Biochemist: The target is a DUF7660 domain-containing protein from Sphaerimonospora thailandensis, possibly just one domain of it: MVEVNELGDGLEEVRARGDLVQFIQGLRLNLREDSSSWENVSLDGYLEAMSAWLEDLEGLMNNKGHPVPENPSWALIAEMLQAAAVYE

The starting binder is a nanobody: EVQLAESGGGLVEPGGSLRLSCAASGRPISVYIMGWGRQAPGKQRELVATISGSGRTEYVDSVKGRFTISRDNAKNTVYLQMNSLKPEDTAVYYCNARLLVYLGKKSESWGQGTQVTVSS

Computed backbone of the complex, before any changes:
Amino acid sequence: MVEVNELGDGLEEVRARGDLVQFIQGLRLNLREDSSSWENVSLDGYLEAMSAWLEDLEGLMNNKGHPVPENPSWALIAEMLQAAAVYE
Amino acid sequence: EVQLAESGGGLVEPGGSLRLSCAASGRPISVYIMGWGRQAPGKQRELVATISGSGRTEYVDSVKGRFTISRDNAKNTVYLQMNSLKPEDTAVYYCNARLLVYLGKKSESWGQGTQVTVSS
């Protein structure tokens, strides 16, 4: 029986612009308090990882069984920002 | 860590109202999805209401139309207005704070709870 993960979980709660703002502030807090979880802590390295993740996006989406979106959702943008912290 | 302290619970007659408050300290609630959960004796804790940073609210069906969650980021406080209370609403109510970000460890905090008893 599926209750809607009742009241949301992670990236699926990023449904509007304000949710992305909240997500980014959480990401900043995570960087400041748990930077050891990040592979890419310099701005240059973070942007490089973001670009690489986006280049790989079609493959990543296909591995999940999802179509490649023509336009990004707020959730996809949040996923990109989080992935860039750790993508190599 | 965010610290959460609930207040406002008590004994109320069926059909009555209560307003719960959750005072947060240690971190601004603006970075969290805030919520209220409840746990009745012998049952699992369940989230019943959440509010995002953008103000979007969600409720479980059993409380829709009767409960209203709100937040005041300037006061670092979350509220649950409970109207038309029923005996089934009797539980310990807990404030919840959850980050959207998941890197490493999931970040979720619960308060200590405040008892709500709805009885004739």

How does it sit?

Structural biologist: Every structure and effect here is computed by a prediction model, and none is confirmed by experiment. Numbering is sequential along each chain.

The nanobody covers a mostly helical surface. In CDR1, I33 lies against target E13, and R27 pairs with target E33. CDR2 is polar: S52 and S54 hydrogen-bond to target D19, while R56 and E58 form salt bridges around target E13, R15 and D19. In CDR3, L100 and V101 pack on target F23, and L103 on target W38.

Biochemist: What does the nanobody substitution I33Y do?

Structural biologist: Predicted affinity rises. Tyrosine keeps isoleucine's packing on target E13 and adds a hydrogen bond to it, while binder R98 gains a salt bridge with target D9. The ring or its hydroxyl could be responsible. This mutant becomes the reference, the best design so far.

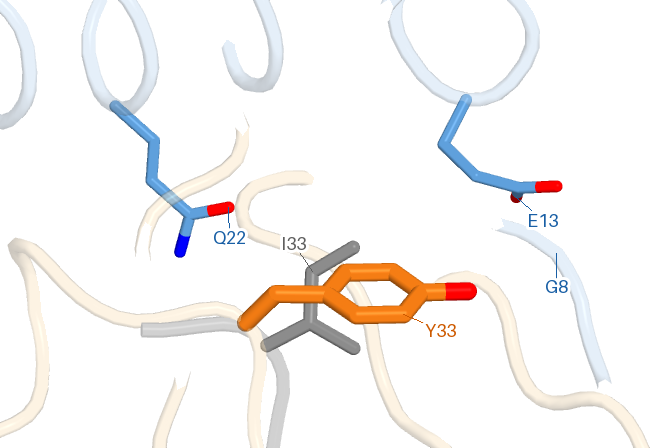
I33Y near target G8, E13 and Q22, with the old side chain gray, the new one orange and the target's residues blue. Only one of the repeated predictions is pictured each time, with dashes for its possible hydrogen bonds; the text counts only contacts that most of the models share.

Biochemist: What about S54P with Y102L?

Structural biologist: That mutant is expected to be a weaker binder. Proline has neither a hydroxyl nor a backbone NH, and the hydrogen bonds from binder positions 52 and 54 to target D19 disappear. Leucine at 102 also gives up tyrosine's bond to target D9. Either loss could matter, and neither substitution is kept.

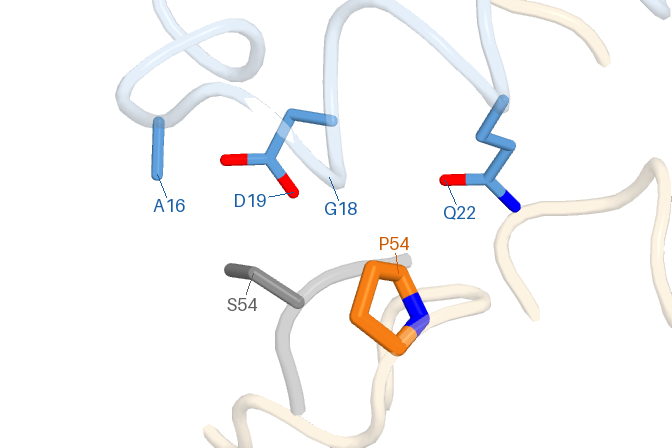
S54P beside target A16, G18, D19 and Q22.

Biochemist: And V31W, in CDR1?

Structural biologist: Predicted affinity falls. Tryptophan extends valine's packing on target Q25 to target L29, but binder L100 loses target F23 and binder Y102 loses its bond to target D9. The bulky ring may shift the whole nanobody, so valine stays.

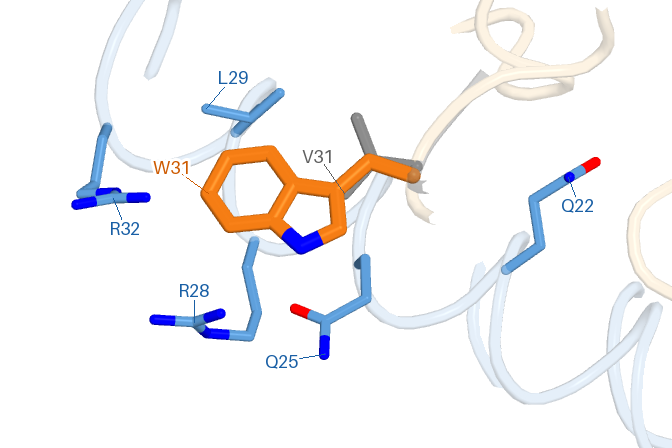
V31W among target Q22, Q25, R28, L29 and R32.

Biochemist: How does S52E with G104A fare?

Structural biologist: It is expected to be a much weaker binder and is set aside. Binder S52 hydrogen-bonds to target D19, and G104 grazes target D34 and S37, but the mutant has no reliable placement to compare. Glutamate beside an aspartate could be repelled, though the alanine may also contribute.

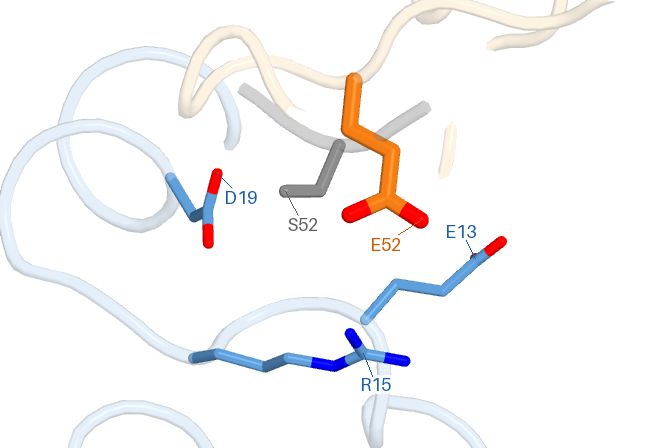
S52E with target E13, R15 and D19.

Biochemist: What happens with V31I and L103I?

Structural biologist: Predicted affinity rises, and both enter the reference. Binder I31 holds target Q25 and reaches L29, as tryptophan does, but without the losses elsewhere. Binder I103 retains leucine's contacts with target N30, W38 and Q82 and adds S37. Modest reshaping seems to suit these surfaces, though the credit can't be divided.

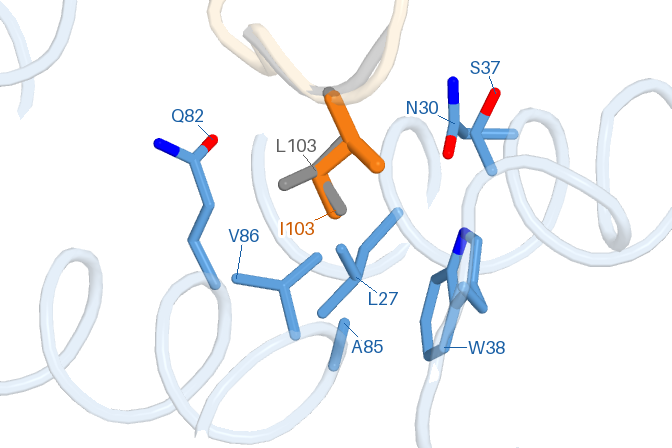
L103I amid target L27, N30, S37, W38, Q82, A85 and V86.

Biochemist: And Y102L alone?

Structural biologist: Predicted affinity is essentially unchanged, so tyrosine stays. Leucine loses the hydrogen bond to target D9 and the packing on target G10, yet preserves the backbone bond to target Q82. The ring's contacts look dispensable, which points to proline as the problem in the earlier pair, although the reference has since changed.

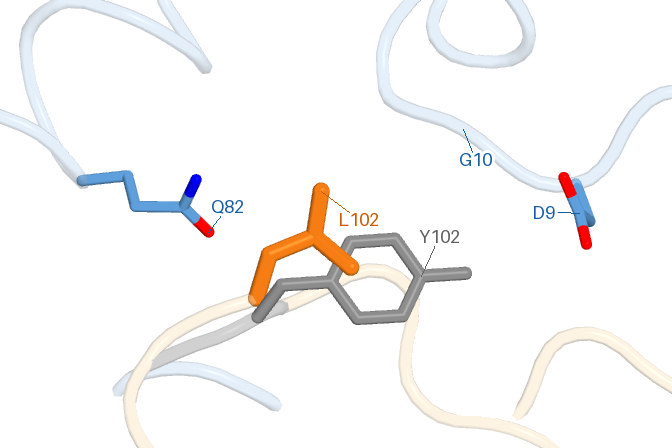
Y102L near target D9, G10 and Q82.

Biochemist: What do Y33F and Y59E do together?

Structural biologist: The mutant is expected to be a stronger binder and becomes the reference. Phenylalanine still packs on target E13 without tyrosine's hydrogen bond. Binder position 59 goes from brushing target L7 to no lasting contact, and binder R98 and Y102 let go of target D9. These losses don't explain the gain, but they suggest the hydroxyl at 33 is unnecessary.

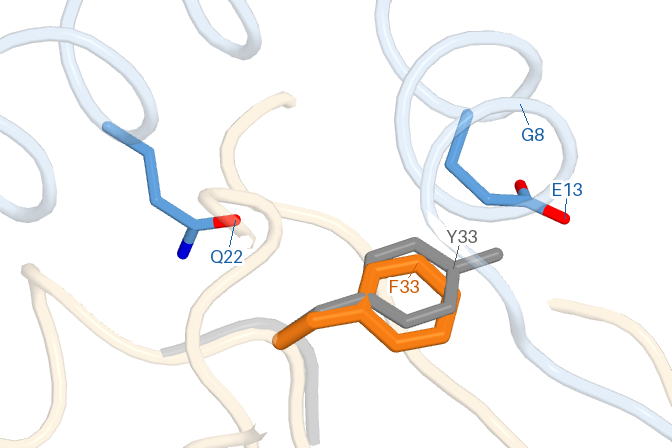
Y33F with target G8, E13 and Q22.

Biochemist: Suppose F33Y is combined with L100I?

Structural biologist: Predicted affinity falls sharply, and neither is kept. Tyrosine stays on target E13 and bonds to the backbone of target G8. Binder L100 spans target G10, E13 and F23, whereas isoleucine holds only F23. Since tyrosine is tolerated earlier, I suspect isoleucine's branching near the backbone, but this pair doesn't isolate it.

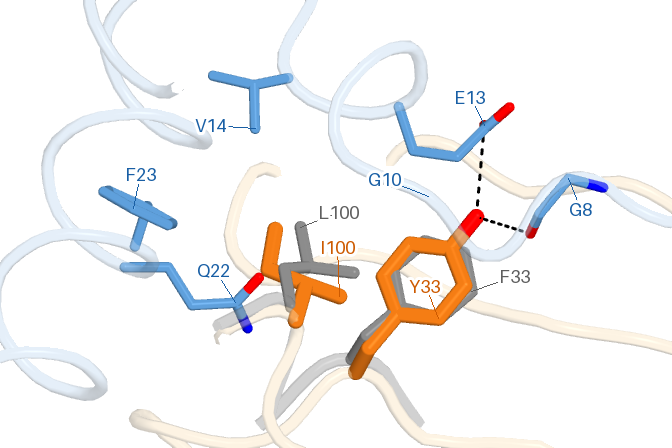
L100I and F33Y among target G8, G10, E13, V14, Q22 and F23.

Biochemist: How about F33H with K106R?

Structural biologist: Predicted affinity holds about level, and the reference stands. Histidine packs on target E13 as phenylalanine does. Arginine at 106 bonds to the backbone of target D9, where lysine has no steady partner, while binder S30 loses its bond to target Q22. Another flat ring seems acceptable at 33, unless the arginine masks a cost.

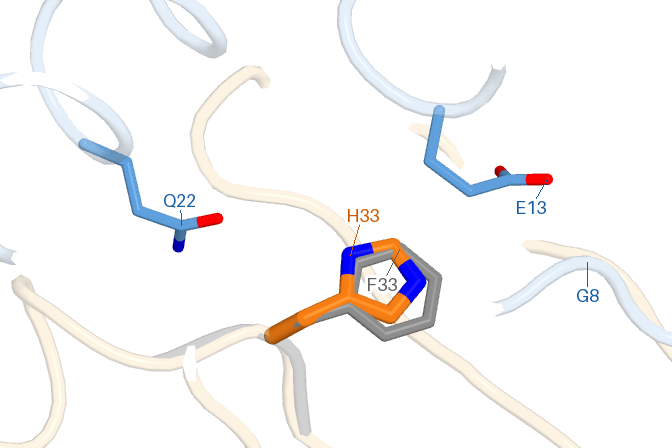
F33H near target G8, E13 and Q22.

Biochemist: What does S54Q do?

Structural biologist: It gives what is expected to be a weaker binder, so serine stays. Glutamine still touches target G18, but binder positions 52, 53 and 54 all lose hydrogen bonds to target D19, and binder S30 loses target Q22. As with proline, the network comes apart, probably because it needs a short donor close to the backbone.

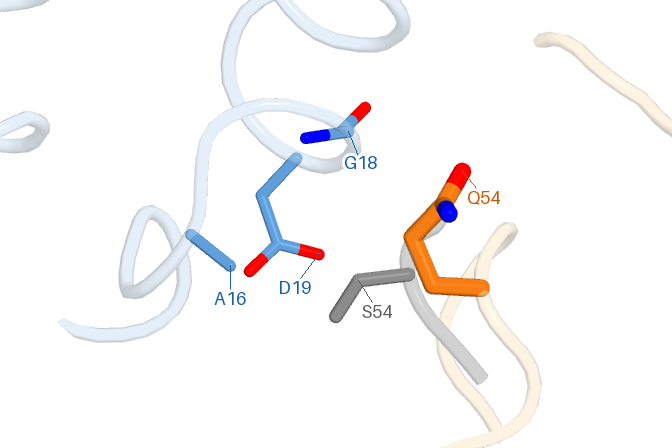
S54Q beside target A16, G18 and D19.

Biochemist: And F33I, restoring the starting residue?

Structural biologist: Predicted affinity falls steeply. Isoleucine still packs on target E13, and binder G53 loses its backbone bond to target D19. That hardly explains so large an effect, but a flat ring may cover the glutamate's carbon chain better than a branched group. Phenylalanine stays.

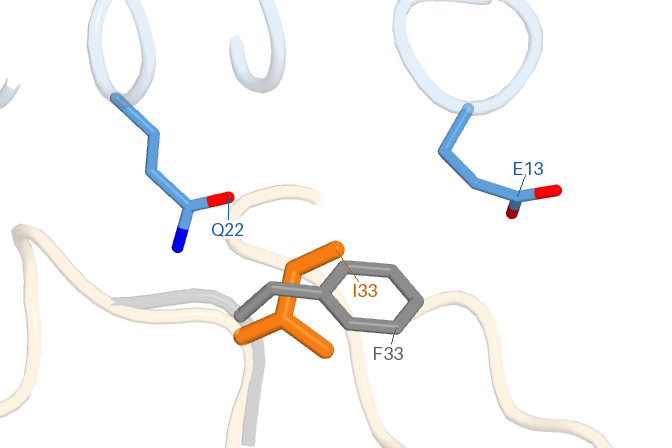
F33I with target E13 and Q22.

Biochemist: What about R27S?

Structural biologist: Predicted affinity barely moves, and arginine is retained. Serine gives up the salt bridge with target E33 and nearly all the packing on target L29. Such a charge pair may be worth little when water competes for both partners.

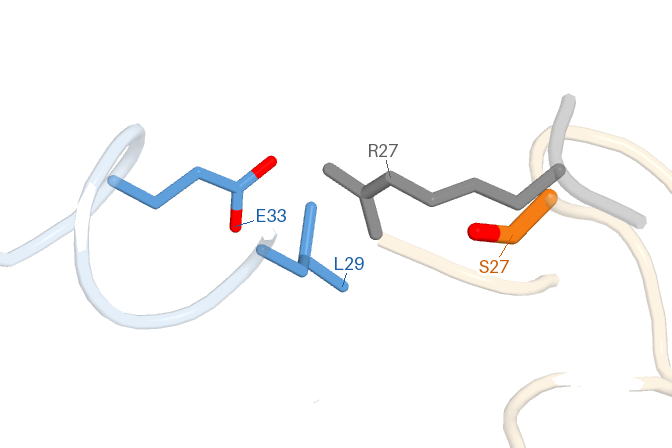
R27S near target L29 and E33.

Biochemist: How do Y102R and G104L fare?

Structural biologist: This mutant is expected to be a far weaker binder and is dropped. Arginine keeps the backbone bond to target Q82. Leucine packs on target N30 and D34, where glycine makes only glancing contact, but binder V101 and I103 lose their hold on target N30. A side chain at 104 may pry the loop away, though arginine could share the blame.

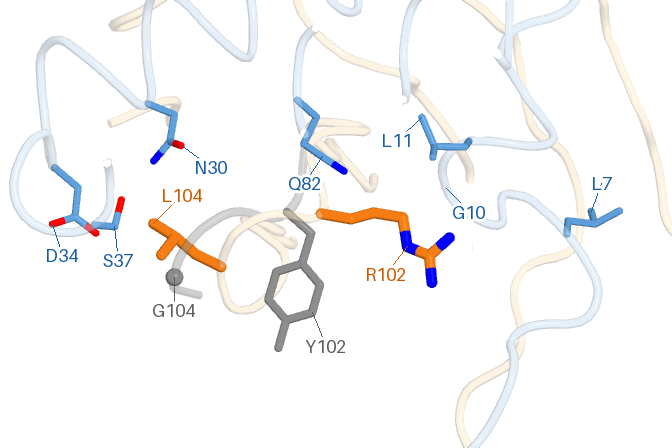
Y102R and G104L among target L7, G10, L11, N30, D34, S37 and Q82.

Biochemist: What happens with F33T?

Structural biologist: Predicted affinity falls, so it isn't kept. Threonine trades packing on target E13 for a hydrogen bond to target Q22, and binder S52 and G53 lose their bonds to target D19. New polar contacts elsewhere, including binder R98 with target D9, apparently don't make up for the missing ring.

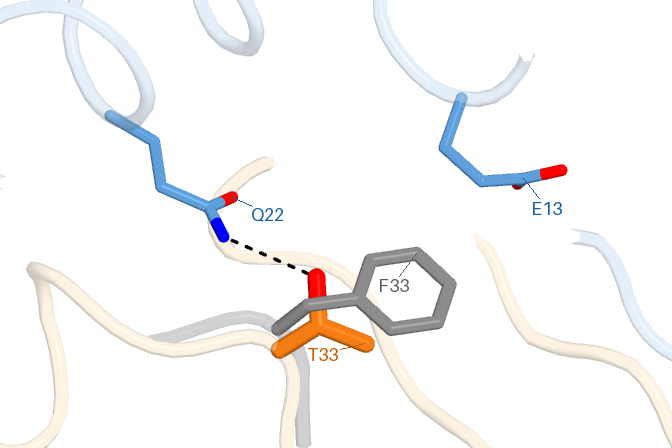
F33T beside target E13 and Q22.

Biochemist: And R27S together with L100S?

Structural biologist: Predicted affinity takes a large fall, and the reference stands. Serine at 27 leaves target L29 and E33, while serine at 100 keeps target F23 but loses G10 and E13. Because R27S alone is about neutral, L100S is the likely cause. Isoleucine loses those same contacts, suggesting that leucine's reach matters.

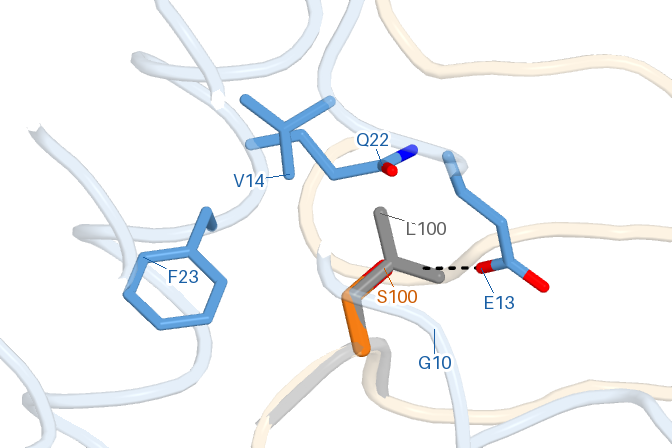
L100S near target G10, E13, V14, Q22 and F23.

Biochemist: What do L99F and I103F do?

Structural biologist: The result is expected to be a much weaker binder, and neither is adopted. Binder F99 adds target L29 to leucine's contact with G26. Binder F103 reaches target A85 and V86 but loses S37 and the backbone bond to N30. Meanwhile binder L100 loses target E13, and binder V101 loses target F23. The extra bulk, at either position or both, may unseat CDR3.

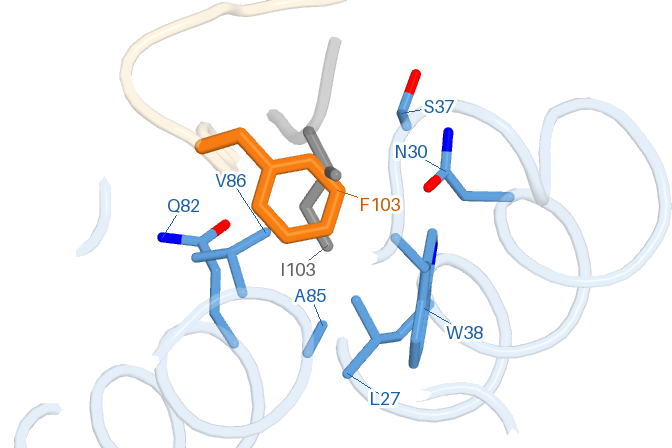
I103F amid target L27, N30, S37, W38, Q82, A85 and V86.

Biochemist: Which design is best overall?

Structural biologist: The one carrying V31I, I33F, Y59E and L103I. It has a confidently modelled interface and is expected to be a much stronger binder than the start: EVQLAESGGGLVEPGGSLRLSCAASGRPISIYFMGWGRQAPGKQRELVATISGSGRTEEVDSVKGRFTISRDNAKNTVYLQMNSLKPEDTAVYYCNARLLVYIGKKSESWGQGTQVTVSS

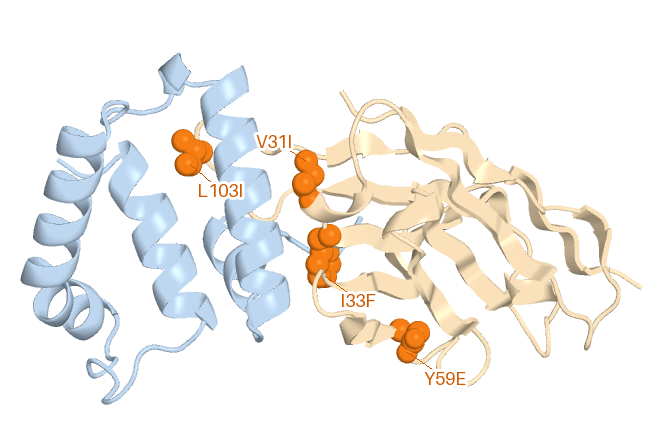
The whole final complex, with the target pale blue, the binder pale orange and side chains that differ from the start as orange spheres.

Biochemist: So what does this target want from a binder?

Structural biologist: The predictions favor a flat ring at binder position 33 against target E13, with phenylalanine in the best design. They favor small serines at 52 and 54, hydrogen-bonding to target D19. In CDR3 they favor leucine at 100, spanning target G10, E13 and F23, beside V101 on the same hydrophobic patch. Isoleucines at 31 and 103, against target L29 and W38 respectively, are favored as a pair. Binder R56 and E58 supply salt bridges, but their value is untested, while the side chains of R27 and Y102 appear to matter little.

The predictions argue against isoleucine or threonine at 33, tryptophan at 31, and replacements at 54 or 100 that give up those contacts. On the weaker evidence of paired substitutions, also avoid an acid at 52, a side chain at 104, and aromatic bulk at 99 and 103. An added contact seems to help little if it disturbs the bonds around target D19 or the seating of CDR3.